# Side-chain edits in a minibinder against a plant cytochrome b5 heme-binding domain protein

The target is a cytochrome b5 heme-binding domain-containing protein from a flowering plant (Magnoliopsida). The site spans helices and loops and combines nonpolar side chains with charged ones.

Target sequence: MDFTADQLLQYNGTNPSNPIYVALKGRVFDVTTGKSFYGPGGSYAMFAGKDASRALAKMSKNDEDISSSLHGLTEKEIGVLDDWEKKFEAKYPVVGRVVS

Starting minibinder, 80 residues: QKISLRELFRKAGSASYFSGEEWENGEFEEPEDFDDDFLEILLINIRRAVRSYRDELPEETVRKLERLIEKQLRIVRARQ

In silico complex, binder last:
Amino acid sequence: MDFTADQLLQYNGTNPSNPIYVALKGRVFDVTTGKSFYGPGGSYAMFAGKDASRALAKMSKNDEDISSSLHGLTEKEIGVLDDWEKKFEAKYPVVGRVVS
Amino acid sequence: QKISLRELFRKAGSASYFSGEEWENGEFEEPEDFDDDFLEILLINIRRAVRSYRDELPEETVRKLERLIEKQLRIVRARQ
Repeated sequence: MDFTADQLLQYNGTNPSNPIYVALKGRVFDVTTGKSFYGPGGSYAMFAGKDASRALAKMSKNDEDISSSLHGLTEKEIGVLDDWEKKFEAKYPVVGRVVS
Repeated sequence: QKISLRELFRKAGSASYFSGEEWENGEFEEPEDFDDDFLEILLINIRRAVRSYRDELPEETVRKLERLIEKQLRIVRARQ
């Protein structure tokens, strides 16, 4: 399934009838089994329903870094993002892709 | 000798989370607010930096860092 940013926001954990999704490197992951982290009050709740690519590449929880943009990331930051992608692939099913 | 632990940690992107001084003393304290995934990724990236810059570090420092990192990775992975 294809998700716009606005559609992705519907899966931010505020509606308990919805799964929780996080987008990373153009793919949308169902992180519902990680709701202790991504649900309301969790350490990663700010990423729920959003593209966390830039933030995770920078190891940042700042709102300004929560975006799909990889512009200006260093080789090291891209490597960090790749590490996060591997962790997501191992733990969470892919449910779609991010589209403009 | 050739690179300090502070500089190594800056190269690993970990300087805002670890000072490096406690690692020189053989001490490790888990930062507050870290979950196991975040900590695991930080440890992997520090290990990567140690491996990349090993020729610029004293051999005993390399051994201490590798031992500490592998211990903490085992602990973190066991909690998952």

The starting binder engages mainly through helix 3, which rests against target Tyr44, Met59 and Trp84 and forms salt bridges with target Asp83, Lys87 and Lys91. All structures are model-generated, and all effects on binding are predicted from them rather than measured. Each mutant is made from, and compared with, the best design so far, called the reference.

Mutant 1. Binder Ile41, which lies in helix 3 against target Met59, Asp83, Trp84 and Lys87, changes to Arg. The model suggests that this edit leaves affinity lower than before. No reliable pose emerges. A long cationic side chain probably fits poorly between nonpolar groups and a lysine.

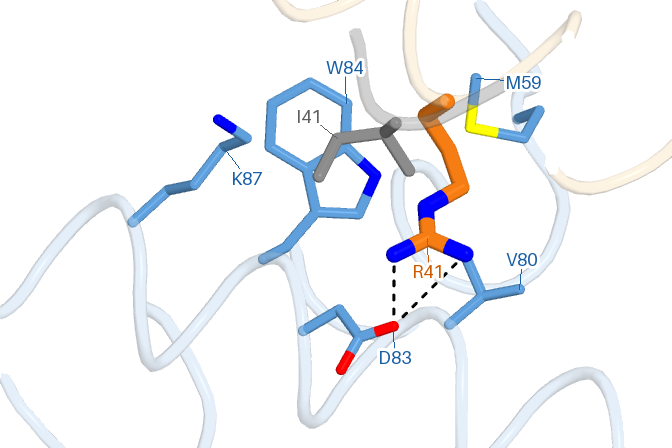
Binder Ile41 to Arg, with the old side chain in gray, the new one in orange, and target Met59, Val80, Asp83, Trp84 and Lys87 in blue. Each close-up shows one of several predicted models, with close polar atoms joined by dashes; the discussion ignores those that don't recur across predictions.

Mutant 2. The binder edits are Asp37 to Thr and Phe38 to His, both in helix 3. Asp37 touches target Trp84 and pairs with Lys87 and Lys91, while Phe38 contacts target Tyr44, Met59 and Trp84. With both edits, binding drops, per the model. The binder cannot be placed with confidence. Lost charge pairing or a more polar ring could each be responsible.

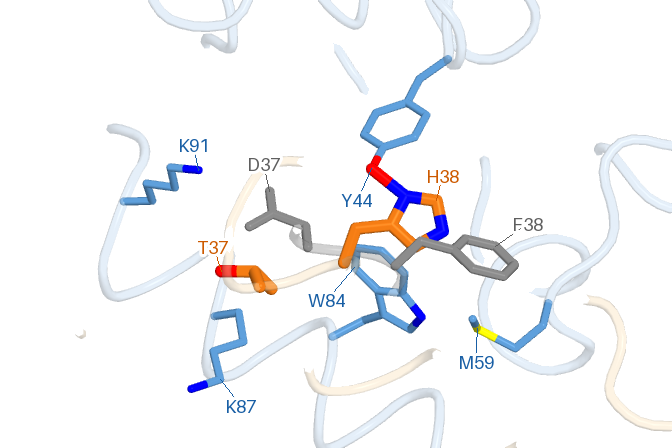
Binder Asp37 to Thr and Phe38 to His, with target Tyr44, Met59, Trp84, Lys87 and Lys91.

Mutant 3. Binder helix 3 receives Ile44 to Leu and Asn45 to Met. Both original residues graze target Asp83, and Asn45 also grazes target Val80. Together, the changes increase the binder's predicted affinity, and this mutant becomes the reference. Leu44 remains marginal, whereas Met45 packs against target Met59 and Val80. Better coverage of that nonpolar surface is the likely reason, although the edits are not tested separately.

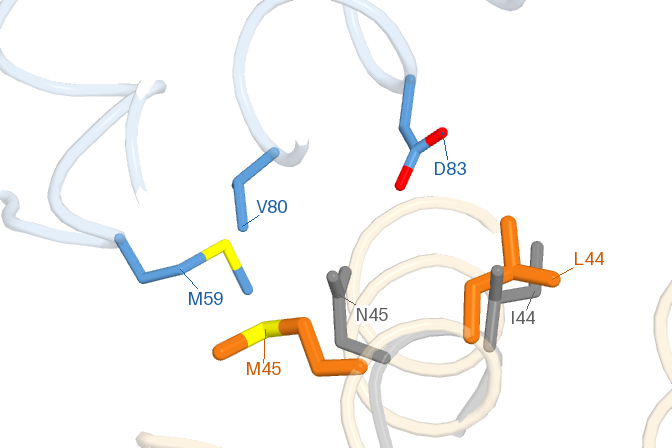
Binder Ile44 to Leu and Asn45 to Met, with target Met59, Val80 and Asp83.

Mutant 4. Binder Gly13, a loop residue in faint contact with target Lys76, changes to Ser. Judged against the reference, the edit confers diminished binding in the model. Ser13 gains a backbone hydrogen bond with target Lys76, and binder Arg48 meets target Gly79. However, target Met59 loses both its backbone hydrogen bond with binder Tyr17 and its packing with binder Leu42. The pose appears to shift at a net cost.

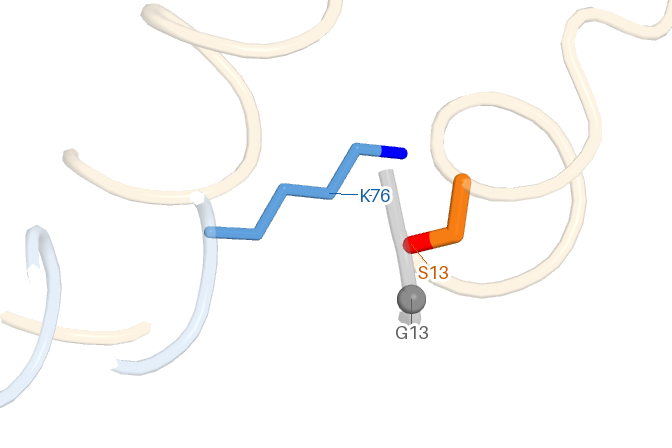
Binder Gly13 to Ser near target Lys76, with the old binder superposed on the new pose.

Mutant 5. The binder edits are Arg10 to Glu and Ile41 to Ala. Arg10, in helix 1, has no persistent target contact, while Ile41 touches target Met59, Asp83, Trp84 and Lys87. This pair is predicted to underperform the reference. No dependable pose is found. Shortening a central nonpolar side chain is the more plausible cause, but this mutant cannot establish that.

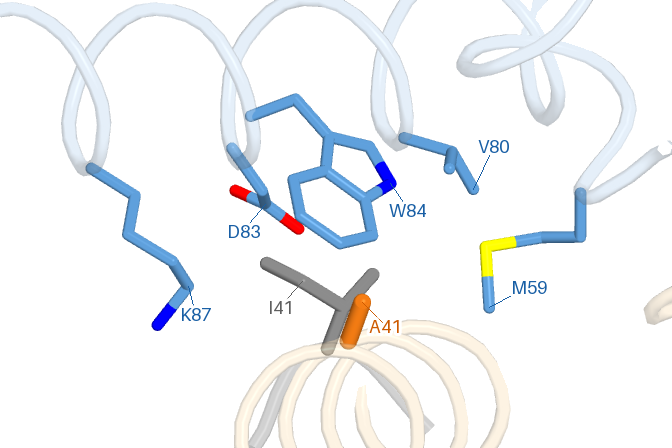
Binder Ile41 to Ala, with target Met59, Val80, Asp83, Trp84 and Lys87.

Mutant 6. Binder Met45, which covers target Met59 and Val80, changes to Ser. Our model suggests that the edit hinders recognition of the target. Ser45 only brushes Val80, and a new contact between binder Arg48 and target Gly79 does not compensate. Like the original Asn, Ser seems too short and polar for this patch.

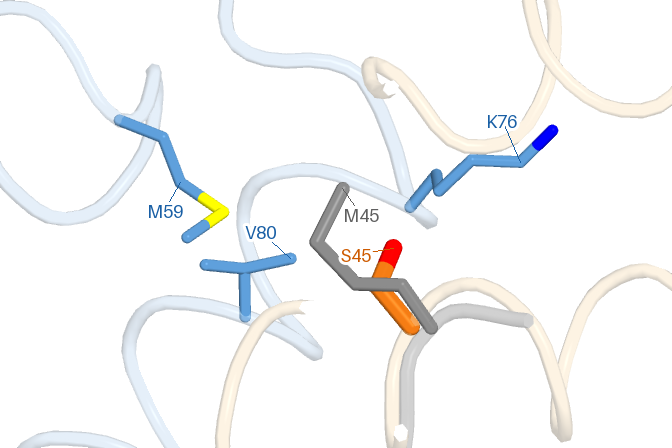
Binder Met45 to Ser, with target Met59, Lys76 and Val80.

Mutant 7. The binder edits are Phe38 to Tyr and Ile41 to His. Both original residues contact target Met59 and Trp84, with Phe38 also reaching target Tyr44, and Ile41 target Asp83 and Lys87. The model suggests that the pair leaves affinity far lower than before. The pose is too uncertain for contacts to be assigned. Both edits bring polar groups to a largely nonpolar surface, where burying them may be costly.

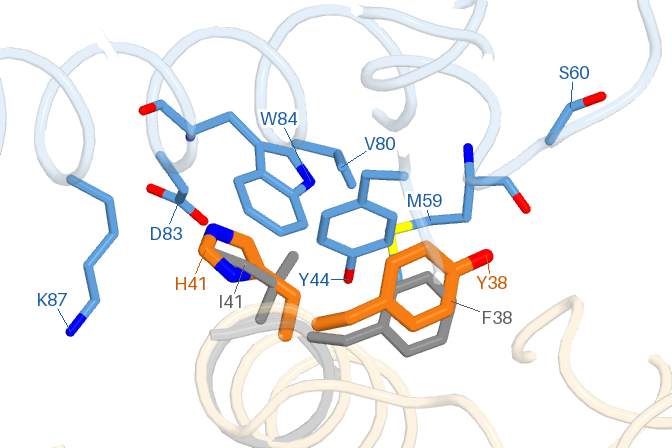
Binder Phe38 to Tyr and Ile41 to His, with target residues including Tyr44, Met59, Asp83, Trp84 and Lys87.

Mutant 8. Binder Phe38, seated against target Tyr44, Met59 and Trp84, changes to Trp. With this edit, binding rises, per the model, and the mutant becomes the reference. Trp38 keeps those partners and also reaches target Lys61. The larger indole ring probably fills more of the available space while preserving aromatic packing.

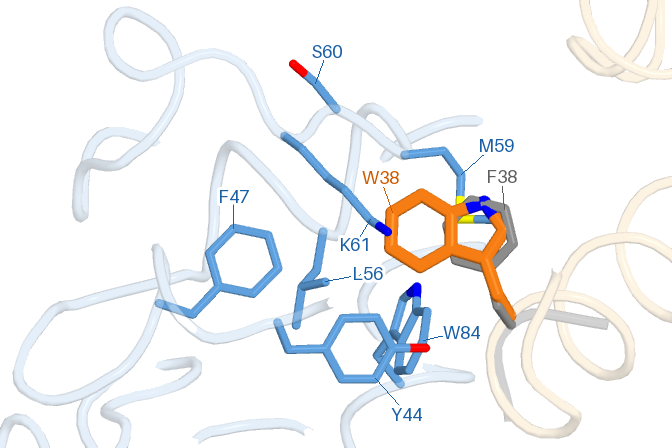
Binder Phe38 to Trp, with target residues including Tyr44, Met59, Lys61 and Trp84.

Mutant 9. Binder helix 3 receives Trp38 to Phe and Glu40 to Ala. Trp38 contacts target Tyr44, Met59, Lys61 and Trp84, and Glu40 forms a salt bridge with target Lys87. The changes decrease the binder's predicted affinity. Phe38 falls short of Lys61, Ala40 scarcely reaches Lys87, and binder Leu44 loses the packing on target Asp83 that it has in the reference. The smaller ring is already disfavored by mutant 8, so the share due to Ala40 is unclear.

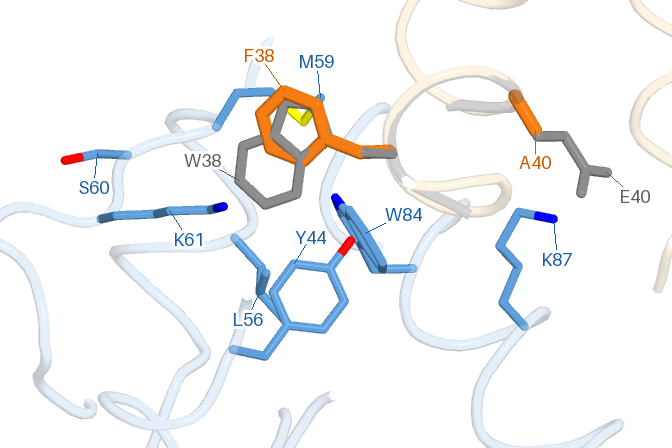
Binder Trp38 to Phe and Glu40 to Ala, with target residues including Tyr44, Met59, Lys61, Trp84 and Lys87.

Mutant 10. Binder Glu40, a salt-bridge partner of target Lys87, changes to Asn. Judged against the reference, the edit confers weaker predicted binding. Asn40 touches Lys87 but cannot pair with its charge, and the hydrogen bond from binder Gln80 to that lysine also disappears. This suggests that the negative charge matters more here than contact alone.

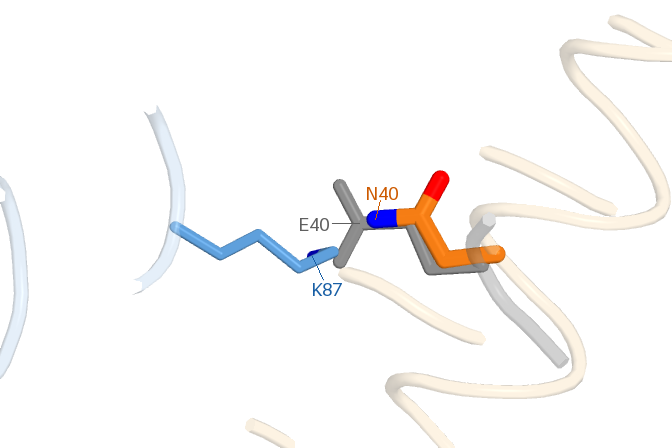
Binder Glu40 to Asn, with target Lys87.

Mutant 11. Binder Asp35 changes to Thr. The aspartate sits in a loop, rests on target Phe37 and Tyr44, and hydrogen-bonds to the latter. The mutant is predicted to roughly match the reference and is not carried forward. Thr35 makes the same contacts, so a small neutral hydrogen-bonding group apparently suffices. Elsewhere, binder Glu40 gains packing with target Lys87, and binder Leu44 loses it with target Asp83.

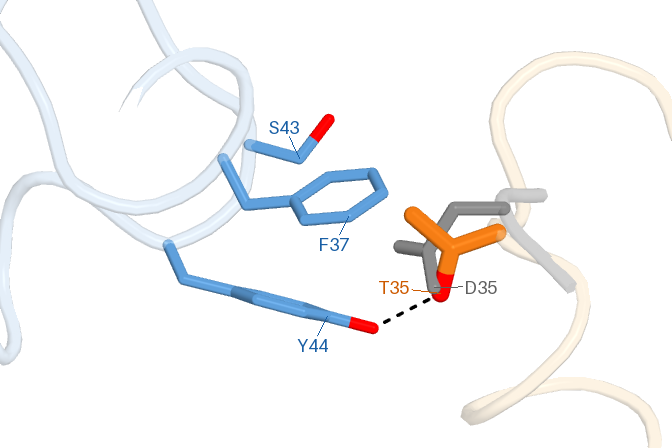
Binder Asp35 to Thr, with target Phe37, Ser43 and Tyr44.

Mutant 12. Binder Trp38, whose ring spans target Tyr44, Met59, Lys61 and Trp84, changes to Val. Our model suggests that the edit impairs recognition of the target. Val38 retains Tyr44 and Trp84 but loses Met59 and Lys61. Nonpolar character alone seems insufficient, since both Val and Phe fare worse than the larger Trp.

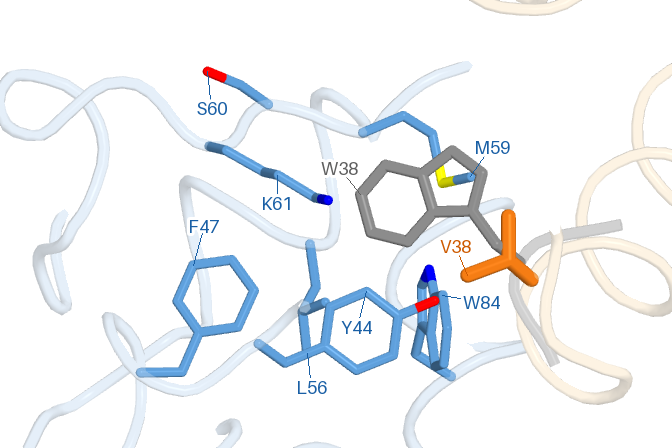
Binder Trp38 to Val, with target residues including Tyr44, Met59, Lys61 and Trp84.

Mutant 13. Binder Asp37, which touches target Trp84 and forms salt bridges with target Lys87 and Lys91, changes to Gly. The model suggests that the edit leaves affinity about where it was, and the reference is retained. Gly37 only skims target Tyr44, Trp84 and Lys87. The contacts do not explain this tolerance, although salt bridges exposed to water often contribute little net energy.

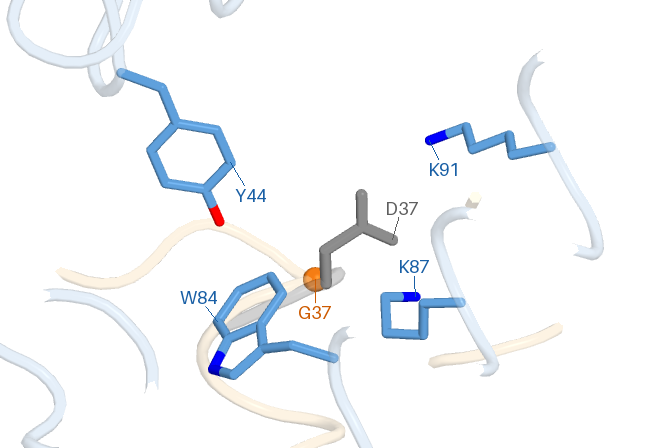
Binder Asp37 to Gly, with target Tyr44, Trp84, Lys87 and Lys91.

Mutant 14. Binder Ile41 to Ala is now made alone, at the position facing target Met59, Asp83, Trp84 and Lys87. With this edit, binding drops, per the model. Ala41 still meets Met59 and Trp84 but no longer packs against Asp83 or Lys87, and binder Gln80 loses its hydrogen bond to target Lys87. Together with the Arg result, this points to a need for nonpolar bulk.

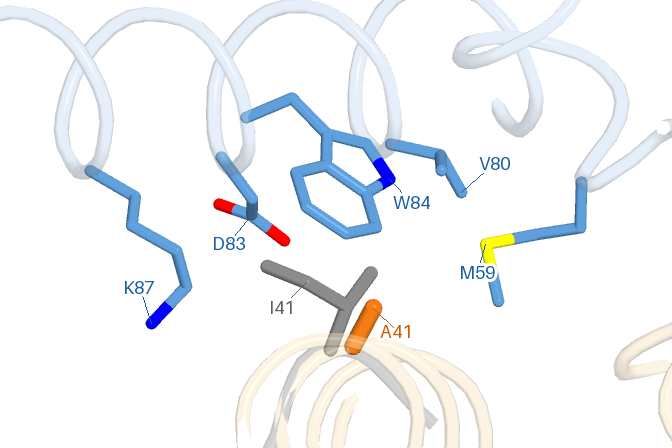
Binder Ile41 to Ala, with target Met59, Val80, Asp83, Trp84 and Lys87.

Mutant 15. Binder Leu42, which leans on target Met59 from helix 3, changes to Thr. The change increases the binder's predicted affinity, and this mutant becomes the reference. Thr42 makes only glancing contact with Met59, so the contacts do not account for the gain. One possibility is that a smaller side chain lets its neighbors settle more comfortably.

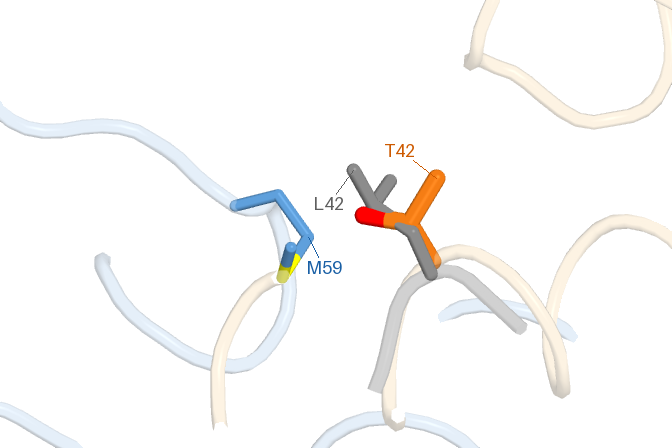
Binder Leu42 to Thr, with target Met59.

Mutant 16. The binder edits are Met45 to Val and Gln80 to Trp. Met45 lies on target Met59 and Val80, and the C-terminal Gln80 hydrogen-bonds to target Lys87. Judged against the reference, the pair confers diminished predicted binding. Binder Val45 just reaches target Val80, and binder Trp80 gives up the hydrogen bond for a faint contact with target Lys91. Either loss could contribute, and the first resembles that seen with Ser45.

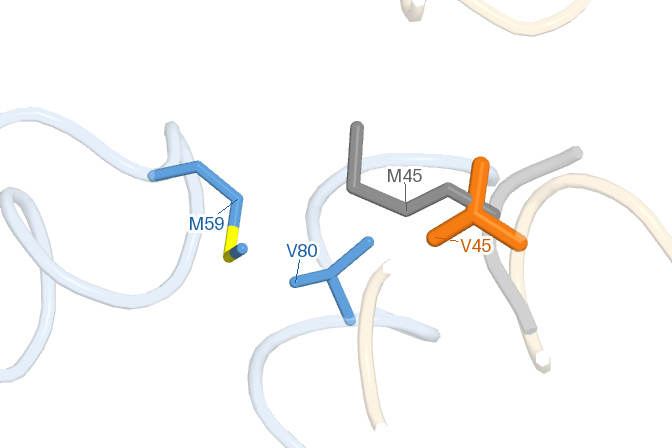
Binder Met45 to Val, with target Met59 and Val80.

Mutant 17. The binder edits are Arg10 to Glu in helix 1 and Ser14 to Ala in a loop. Neither original residue contacts the target consistently. This pair is predicted to outperform the reference and is carried forward. The new residues also lack stable target contacts, leaving the gain unexplained. An effect on the binder's conformation or overall charge is conceivable, but neither edit can be credited alone.

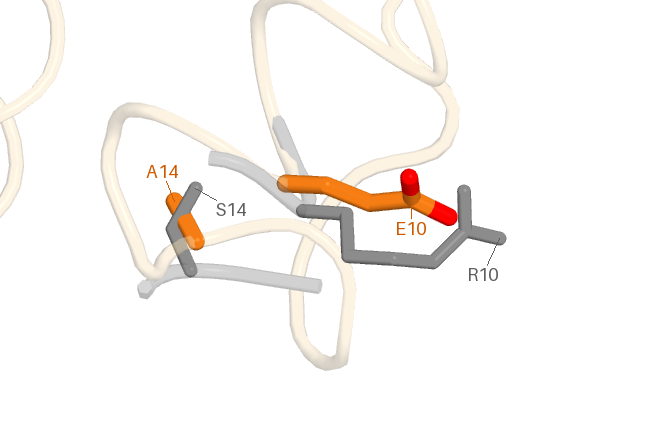
Binder Arg10 to Glu and Ser14 to Ala, with no target residue close enough to be drawn.

The best design overall is mutant 17, which has a confidently modelled interface and is predicted to bind far better than the starting design. It carries Arg10 to Glu, Ser14 to Ala, Phe38 to Trp, Leu42 to Thr, Ile44 to Leu and Asn45 to Met.

Final sequence: QKISLRELFEKAGAASYFSGEEWENGEFEEPEDFDDDWLEITLLMIRRAVRSYRDELPEETVRKLERLIEKQLRIVRARQ

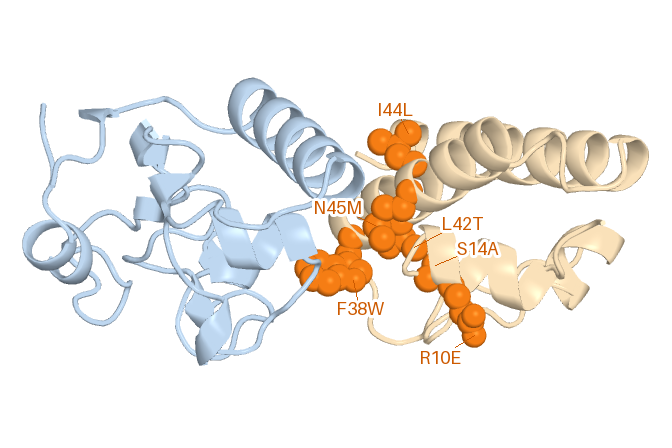
The final complex, with the target in pale blue, the binder in pale orange, and side chains that differ from the start as orange spheres.

For this target, the predictions favor a helix that presents binder positions 38, 41 and 45 to the nonpolar surface around target Met59 and Trp84. Position 38 does best with a large aromatic ring, with Trp reaching target Tyr44 and Lys61 as well. Position 41 favors the nonpolar bulk of Ile, and position 45 a long, flexible nonpolar chain such as Met that spans target Met59 and Val80. Neighboring binder position 42 does better with Thr than Leu, so more packing is not favored everywhere.

Around this core, the predictions favor an acidic residue at binder position 40, opposite target Lys87. Binder position 35 accepts Asp or Thr as a hydrogen-bond partner for target Tyr44, and the salt bridges of binder Asp37 appear dispensable. The final model also places binder Leu44 and Arg48 against target Asp83, and binder Gln80 against target Lys87, although no single edit tests these. The changes to avoid, as modelled, are smaller side chains at binder positions 38, 41 and 45, Arg at 41, polar groups introduced at 38 and 41 together, loss of the charge at 40, and Ser in place of the loop residue Gly13.